# Minibinder substitutions against a bacterial PD(D/E)XK endonuclease domain-containing protein

Target sequence: MSYYNTNLASEFYVLSILHRLGADANLTLGNKKSVDIAVVKDAGNSVTVDVKGLAGKTSWPVDNVKEAKRNHYLVFVSYLGKISEPEVLPEVYVIPSGQVAKFTYHSPNGKRKVVPLGTLRKDAKKYKDAWHFIT

Starting binder: SNNMTEKEKELAKEVEKLIKKVRKRIDELKKKGDFEAAKKAQKALDIVIEMLYNGVGATILEYAIDFAKDILEYAEEKLKELEQ

Computed backbone of the complex, before any changes:
Amino acid sequence: MSYYNTNLASEFYVLSILHRLGADANLTLGNKKSVDIAVVKDAGNSVTVDVKGLAGKTSWPVDNVKEAKRNHYLVFVSYLGKISEPEVLPEVYVIPSGQVAKFTYHSPNGKRKVVPLGTLRKDAKKYKDAWHFIT
Amino acid sequence: SNNMTEKEKELAKEVEKLIKKVRKRIDELKKKGDFEAAKKAQKALDIVIEMLYNGVGATILEYAIDFAKDILEYAEEKLKELEQ
Repeated sequence: MSYYNTNLASEFYVLSILHRLGADANLTLGNKKSVDIAVVKDAGNSVTVDVKGLAGKTSWPVDNVKEAKRNHYLVFVSYLGKISEPEVLPEVYVIPSGQVAKFTYHSPNGKRKVVPLGTLRKDAKKYKDAWHFIT
Repeated sequence: SNNMTEKEKELAKEVEKLIKKVRKRIDELKKKGDFEAAKKAQKALDIVIEMLYNGVGATILEYAIDFAKDILEYAEEKLKELEQ
């Protein structure tokens, strides 16, 4: 069976990296789908994270990504078609929610929104592995 | 890769059928001179085509089906406008 839960795998991958980097990161079970991880920072401030997983090399559907929010980030995780190979590291982009629209393709009737991996590779290099935004 | 499930194979066939339908509508738009609509539909179709060839798993193929149906709907509405 080649079925897997890519978003679940991505949430735990991101959580693991954040803890390895010393961040006070917690899954937000019981919250809305738009916030998967909360990171507690100094002075009671927090950062919220929405994790988008992609098994292949195509595009992340972002139809349900709503509005930009201060201290809110999307973390795009692609397994490059090798999600079943645990030794292969995913490609990751950490993007402030206010910048995501810059990389979003809208279908002609506006019903579909995607962030293409090729677009991030070309135009979002400063967000590649940019864990410092959320640690 | 070679690890596609039967469900994924069925979904991929549906995406292929929809791609052909969309391509036909794009050709019709060009023949009728609506090059802007044809260009917009083609850009969206390229994303669906990438999902077919480079997508992994049933979820992205199901999304590609929905995406392709929306492109087809857009192109058909534009063609209907041109008939009036």

The site on this PD(D/E)XK endonuclease domain-containing protein combines strand residues Ser59, Pro61, Val114 and Pro116 with neighbouring loops, notably the stretch from Tyr105 to Lys113. The 84-residue binder faces it mainly with helices 2 and 3. Every structure and binding outcome here comes from prediction, with nothing measured.

Substitutions are always in the binder. Each variant is built on, and compared with, the best design so far, called the working design.

## 1. Asp66→Leu

Asp66→Leu is predicted to be beneficial and is kept. In helix 3, the aspartate only grazes the target's Arg112, whereas leucine rests against it, plausibly using the hydrocarbon part of the arginine side chain. Elsewhere, binder Asp70 gains a hydrogen bond to the backbone of target Asn109 and binder Ile71 reaches target Pro108, while binder Ile47 loses target Val114.

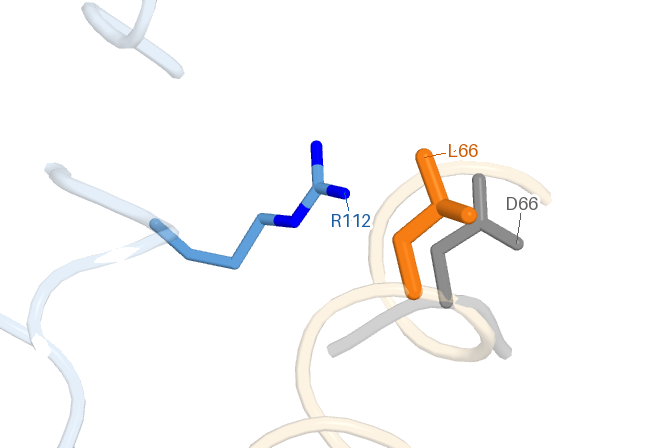
Asp66→Leu beside target Arg112, with the old side chain gray, the new one orange and the target blue. Each close-up shows one of several predicted models, with close polar atoms joined by dashes; some don't hold up in repeat predictions, and the text doesn't count them.

## 2. Ala44→Leu + Ile60→Leu + Asp70→Gln + Glu73→Leu

This variant ranks far worse and is dropped. It cannot be placed reliably, so only the old contacts offer clues. Binder Glu73 forms a salt bridge with target Lys111, which leucine cannot do, and binder Asp70 hydrogen-bonds to the same loop. Leucine at 44 might also crowd target Tyr105.

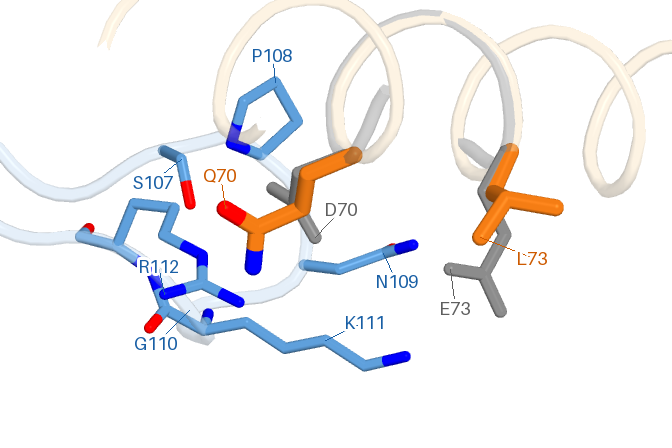
Asp70→Gln and Glu73→Leu, overlaid on the earlier pose beside target Ser107 through Arg112.

## 3. Ile47→Phe + Phe67→Leu

Predicted binding is stronger with this pair, and both join the working design. In helix 2, Ile47 contacts only the target's Tyr105, while phenylalanine also reaches its Val114 and Pro116. In helix 3, Leu67 keeps target Arg112 but gives up Tyr105, Ser107 and Val114. A ring may cover this nonpolar patch better from position 47, though the two effects are not separated.

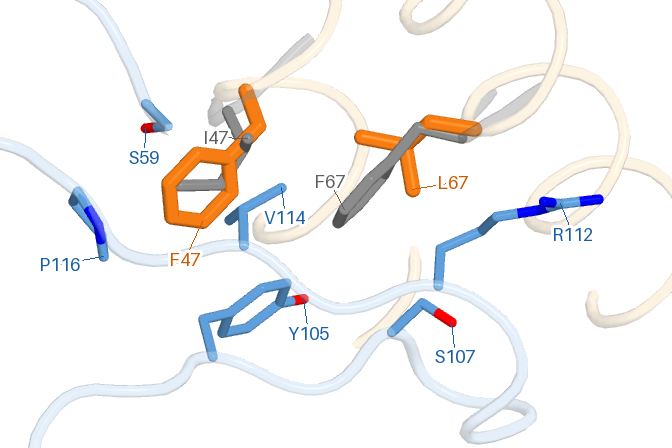
Ile47→Phe and Phe67→Leu among target Tyr105, Arg112, Val114 and Pro116.

## 4. Lys40→Val + Lys43→Val + Phe47→Leu + Gly57→Tyr

The combination comes out far behind in the prediction, with no dependable binding pose. In the working design, Lys40 lies against target Pro108, and Lys43 and Phe47 against target Tyr105, so smaller side chains may fall short. Tyrosine also adds bulk where the binder's loop residue Gly57 skims target Tyr4.

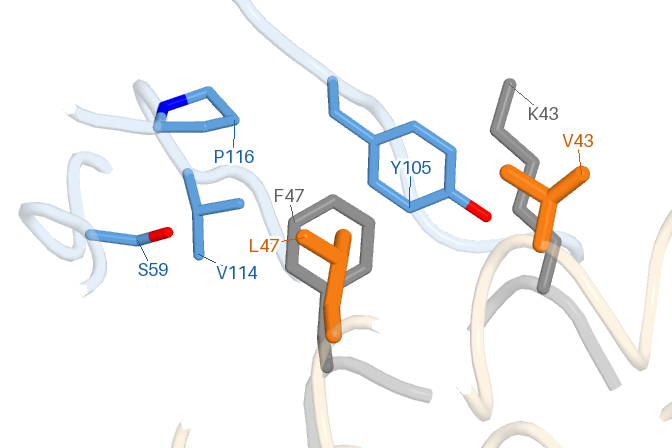
Phe47→Leu and Lys43→Val near target Tyr105, Val114 and Pro116.

## 5. Ala41→Ser + Val56→Met + Leu66→Val + Asp70→Glu

The modelled interaction gets much weaker. Binder Ser41 loses alanine's faint contact with target Pro108, and binder Met56 trades target Gly56 for Tyr4 and Gly81. Valine at 66 still meets target Arg112. Glutamate at 70 keeps the hydrogen bond to target Ser107 but loses that to Asn109, so the longer acid may fit this loop poorly, although any of the four could contribute.

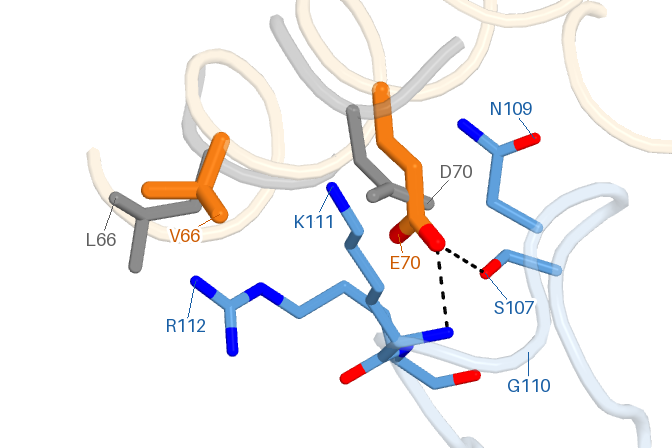
Asp70→Glu and Leu66→Val beside target Ser107, Asn109, Lys111 and Arg112.

## 6. Glu50→Asp + Met51→Phe

Together these helix 2 substitutions are predicted to be strongly deleterious. The shorter acid nearly loses target Thr58, while phenylalanine presses against target Thr58, Ser59 and Val114, which methionine only brushes. Binder Thr5 and Tyr74 lose target Met1 and Asn109, respectively. The ring may gain its contacts at the price of shifting the binder.

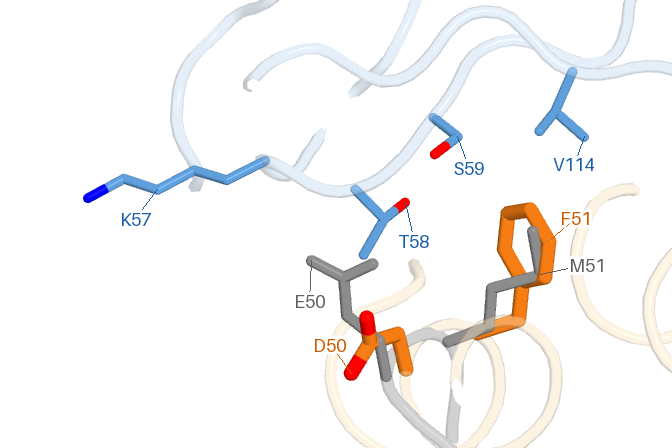
Met51→Phe and Glu50→Asp near target Thr58, Ser59 and Val114.

## 7. Val56→Ile

Val56→Ile is predicted to be neutral, so valine stays. Both side chains sit against target Ala55 and Gly56, and isoleucine additionally reaches target Gly81. This binder loop position seems to have room for another methyl group without profiting from it.

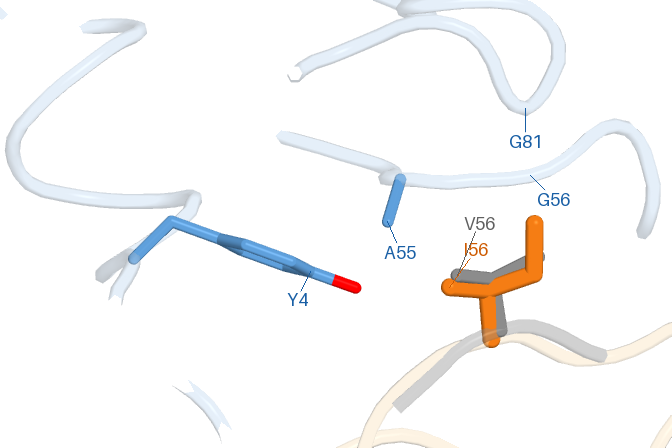
Val56→Ile with target Tyr4, Ala55, Gly56 and Gly81.

## 8. Thr5→Phe + Tyr74→Met

The pair ranks far worse. Position 5, near the binder's N terminus, touches target Met1 either way. In helix 3, methionine retains tyrosine's contact with target Pro108 but not Asn109. Binder Ala44 also stops nestling against target Tyr105, while binder Ser1 gains a backbone hydrogen bond with target Met1. Poorer coverage of the target loop is one possible cause.

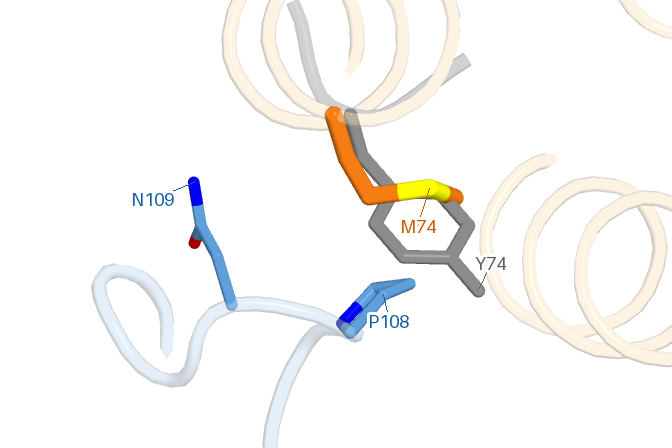
Tyr74→Met beside target Pro108 and Asn109.

## 9. Met4→Leu + Val56→Gln + Ile60→Ala + Leu66→Asp

Predicted binding is much weaker, and the binder's placement is uncertain. Its Met4 has no stable contact to lose, but Val56, Ile60 and Leu66 cover the target's Ala55, Pro61 and Arg112, respectively. Making them polar or small probably strips away useful nonpolar surface, and aspartate at 66 reverses variant 1.

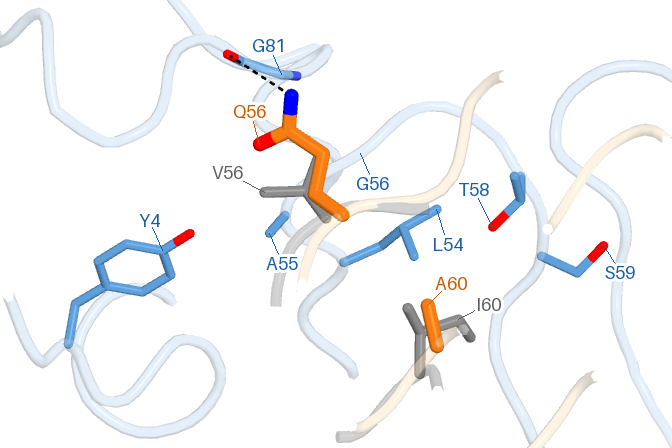
Val56→Gln and Ile60→Ala near target Ala55, Gly56, Thr58 and Ser59.

## 10. Lys43→Arg + Tyr63→Ala + Leu66→Val + Glu73→Gly

This set falls far behind in the prediction and yields no trustworthy pose. In the working design, Tyr63 of helix 3 lies among target Pro61, Asp63, Arg112 and Val114, hydrogen-bonding to that aspartate and the backbone of target Lys113. Alanine has neither ring nor hydroxyl. Glycine at 73 also removes the salt bridge to target Lys111 and may loosen the helix.

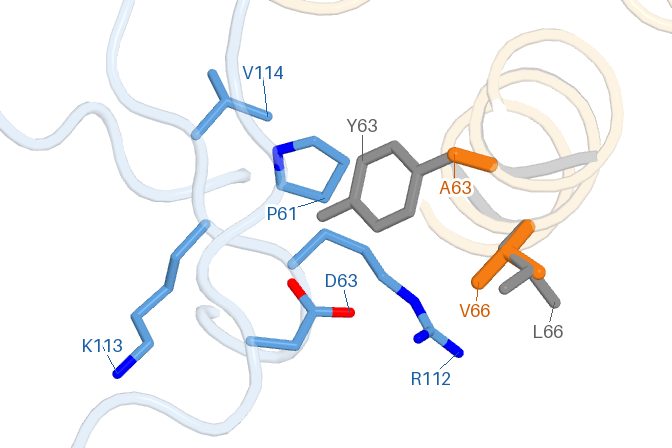
Tyr63→Ala and Leu66→Val, superimposed on the earlier pose near target Pro61, Asp63 and Arg112.

## 11. Lys43→Arg + Tyr63→Asp

The two substitutions are predicted to be highly deleterious, and no convincing complex emerges. Aspartate removes the binder's ring and would put a negative charge near the target's Asp63, where repulsion is plausible. Arginine at 43 could also disturb the contact that lysine makes with target Tyr105.

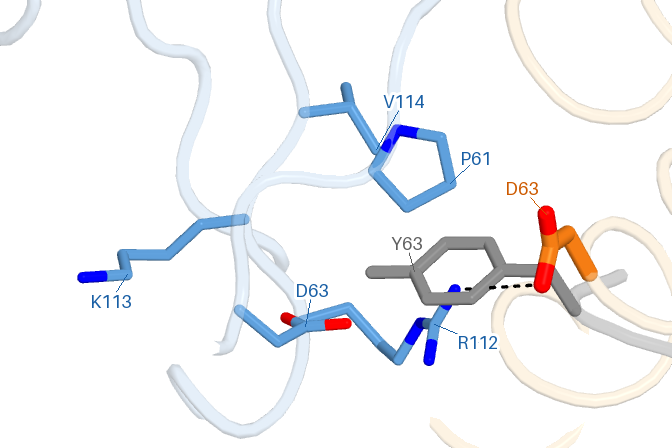
Tyr63→Asp among target Pro61, Asp63, Arg112, Lys113 and Val114.

## 12. Lys40→Leu + Tyr63→Ser + Leu66→Val + Leu67→Met

This variant ranks much worse, with its pose unresolved. Serine retains a hydroxyl but is probably too short to reach tyrosine's hydrogen-bond partners. The other substitutions alter both leucines against target Arg112 and the lysine against target Pro108, so the loss cannot be assigned to one position.

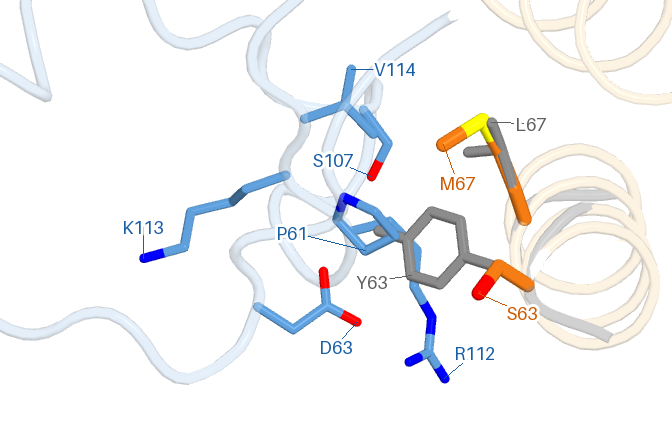
Tyr63→Ser and Leu67→Met, overlaid on the earlier pose near target Asp63, Ser107 and Arg112.

## 13. Lys40→His + Tyr63→Val

Here the modelled interaction weakens sharply, and the new contacts cannot be read reliably. Valine is nonpolar, but it lacks tyrosine's reach and hydroxyl and is less suited to a helix. Hydrophobicity alone may not suffice at 63, although histidine replacing the lysine beside target Pro108 could share the blame.

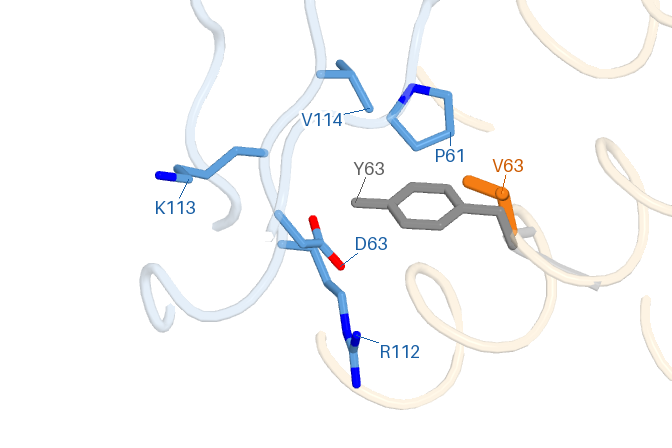
Tyr63→Val, placed on the earlier pose beside target Pro61, Asp63 and Val114.

## 14. Lys40→Arg + Glu50→Lys + Leu66→Val + Leu67→Val

The prediction puts this combination far behind, without settling on a pose. Binder Glu50 lies against target Thr58, and reversing its charge near target Lys57 may be unfavorable. Shortening both leucines could also weaken their hold on target Arg112, while the effect of arginine beside target Pro108 is unknown.

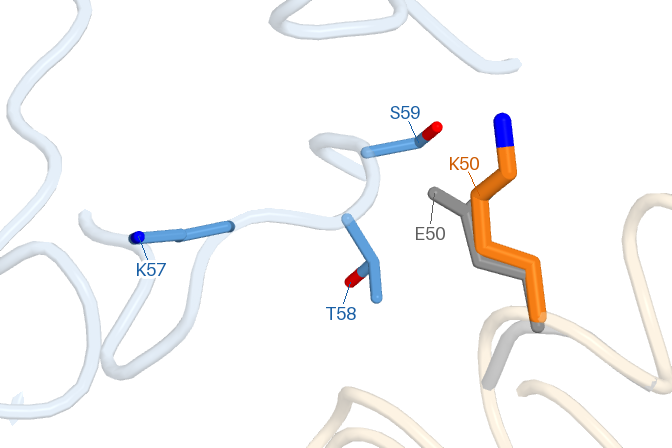
Glu50→Lys, superimposed on the earlier pose with target Lys57, Thr58 and Ser59.

## 15. Lys20→Ala + Ala44→Gly + Glu50→Asp + Ile71→Thr

This combination comes out ahead in the prediction and replaces variant 3 as the working design. Binder Gly44 keeps the backbone hydrogen bond to target Tyr105 while shedding alanine's other contacts with Tyr105 and Pro108. Binder Thr71 meets target Pro108, where isoleucine had no steady contact. Position 50 still touches target Thr58, and position 20, in helix 1, stays out of the interface.

Binder Leu67 and Asp70 also gain contact with target Ser107, and Asp70 gains a hydrogen bond to the backbone of target Asn109. Smaller side chains may let that loop settle closer, though no substitution is isolated. The presence of Asp50 here suggests that Met51→Phe is the likelier problem in variant 6.

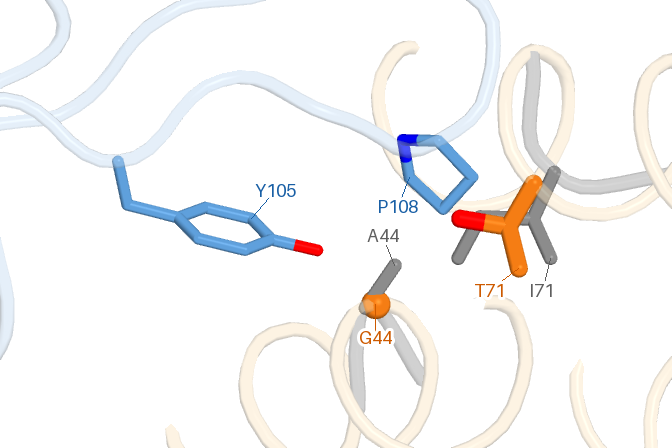
Ala44→Gly and Ile71→Thr beside target Tyr105 and Pro108.

## 16. Ala41→Phe + Met51→Leu + Tyr63→Lys + Leu67→Ser

Predicted binding is far weaker, and no reliable arrangement is found. Lysine could in principle pair with target Asp63, but cannot reproduce tyrosine's flat ring. Serine probably gives up leucine's coverage of target Ser107 and Arg112. Binder positions 41 and 51 make only glancing contacts beforehand, and phenylalanine at 41 might crowd target Pro108.

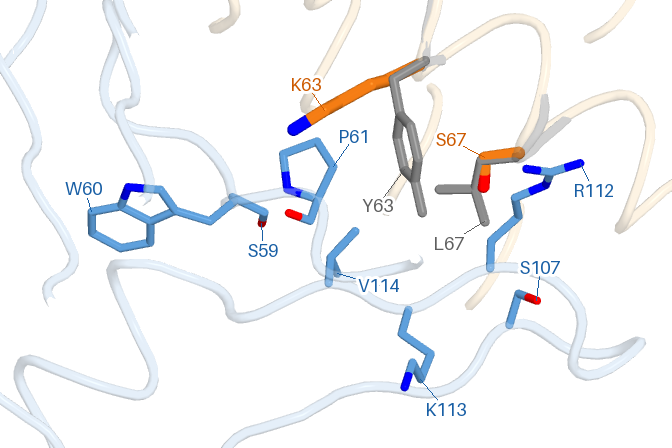
Tyr63→Lys and Leu67→Ser near target Pro61, Ser107, Arg112 and Val114.

## 17. Phe47→Trp

Phe47→Trp ranks worse, so phenylalanine remains. Tryptophan keeps the contacts with target Tyr105 and Pro116 but loses Val114. The larger ring apparently fits this patch less well, suggesting that shape matters more here than total aromatic surface.

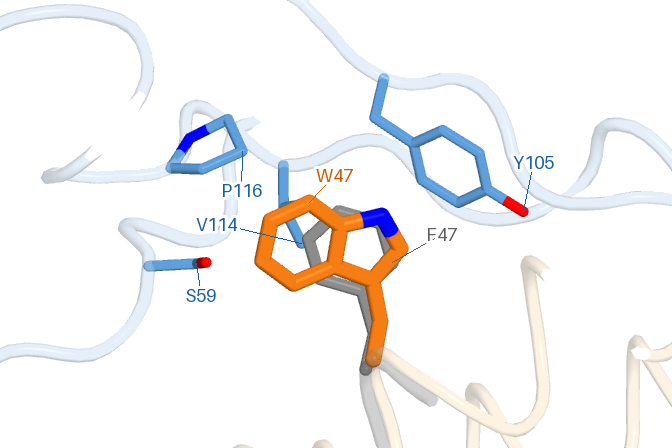
Phe47→Trp with target Ser59, Tyr105, Val114 and Pro116.

## 18. Tyr63→Trp + Leu66→Asp

The modelled interaction becomes much weaker with this pair. Tryptophan still touches target Pro61, Asp63 and Arg112, but loses Val114 and tyrosine's hydrogen bonds. Binder Asp66 forms a salt bridge with target Arg112, while binder Leu67 and Asp70 lose contact with that arginine. The new charge pair seems unable to offset these losses.

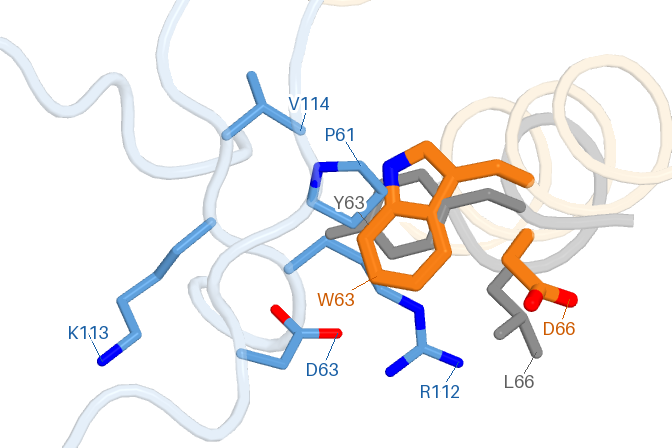
Tyr63→Trp and Leu66→Asp among target Pro61, Asp63, Arg112 and Val114.

## 19. Asp50→Val

Asp50→Val is predicted to be deleterious and is not adopted. Both residues touch target Thr58, so the contacts do not explain the result. Losing a negative charge near target Lys57 is one possibility.

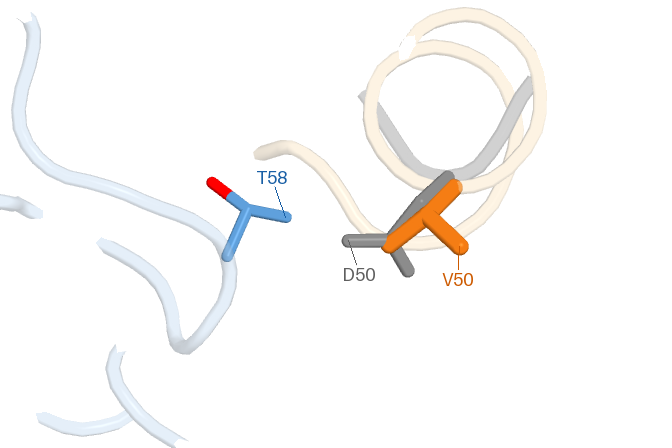
Asp50→Val beside target Thr58.

## The resulting design

Variant 15 is the best overall, ranking far better than the start with a confidently predicted interface. It carries Lys20→Ala + Ala44→Gly + Ile47→Phe + Glu50→Asp + Asp66→Leu + Phe67→Leu + Ile71→Thr.

Final binder: SNNMTEKEKELAKEVEKLIAKVRKRIDELKKKGDFEAAKKAQKGLDFVIDMLYNGVGATILEYAILLAKDTLEYAEEKLKELEQ

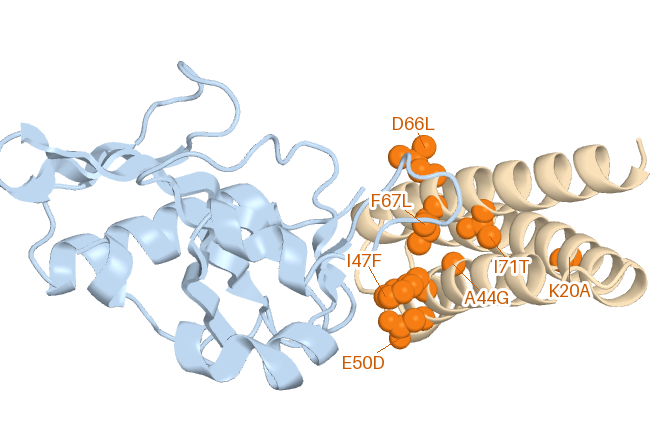
The final complex, with the target pale blue, the binder pale orange and side chains that differ from the start as orange spheres.

## What the predictions favor

On binder helix 3, the predictions favor Tyr63, whose ring covers target Pro61 and Val114 while the residue hydrogen-bonds to target Asp63 and Lys113. Every variant replacing it ranks far worse, although each includes other substitutions. Leucines at 66 and 67 suit target Arg112, with direct evidence for leucine over aspartate at 66. Along the adjoining target loop, the preferred binder uses Asp70 for hydrogen bonds, Glu73 for a salt bridge, and Thr71 and Tyr74 to cover target Pro108.

On binder helix 2, the favored arrangement has phenylalanine at 47 spanning target Tyr105, Val114 and Pro116, a very small residue at 44, an acid at 50 and long lysines at 40 and 43. Valine or isoleucine at binder position 56 and isoleucine at 60 complete the nonpolar surface.

The predictions argue directly against tryptophan at 47 and valine at 50. With less certainty, because the substitutions come in groups, they also discourage replacing the tyrosine at 63, putting a bulky ring at 51, shortening the leucines at 66 and 67, and removing the acids at 70 and 73.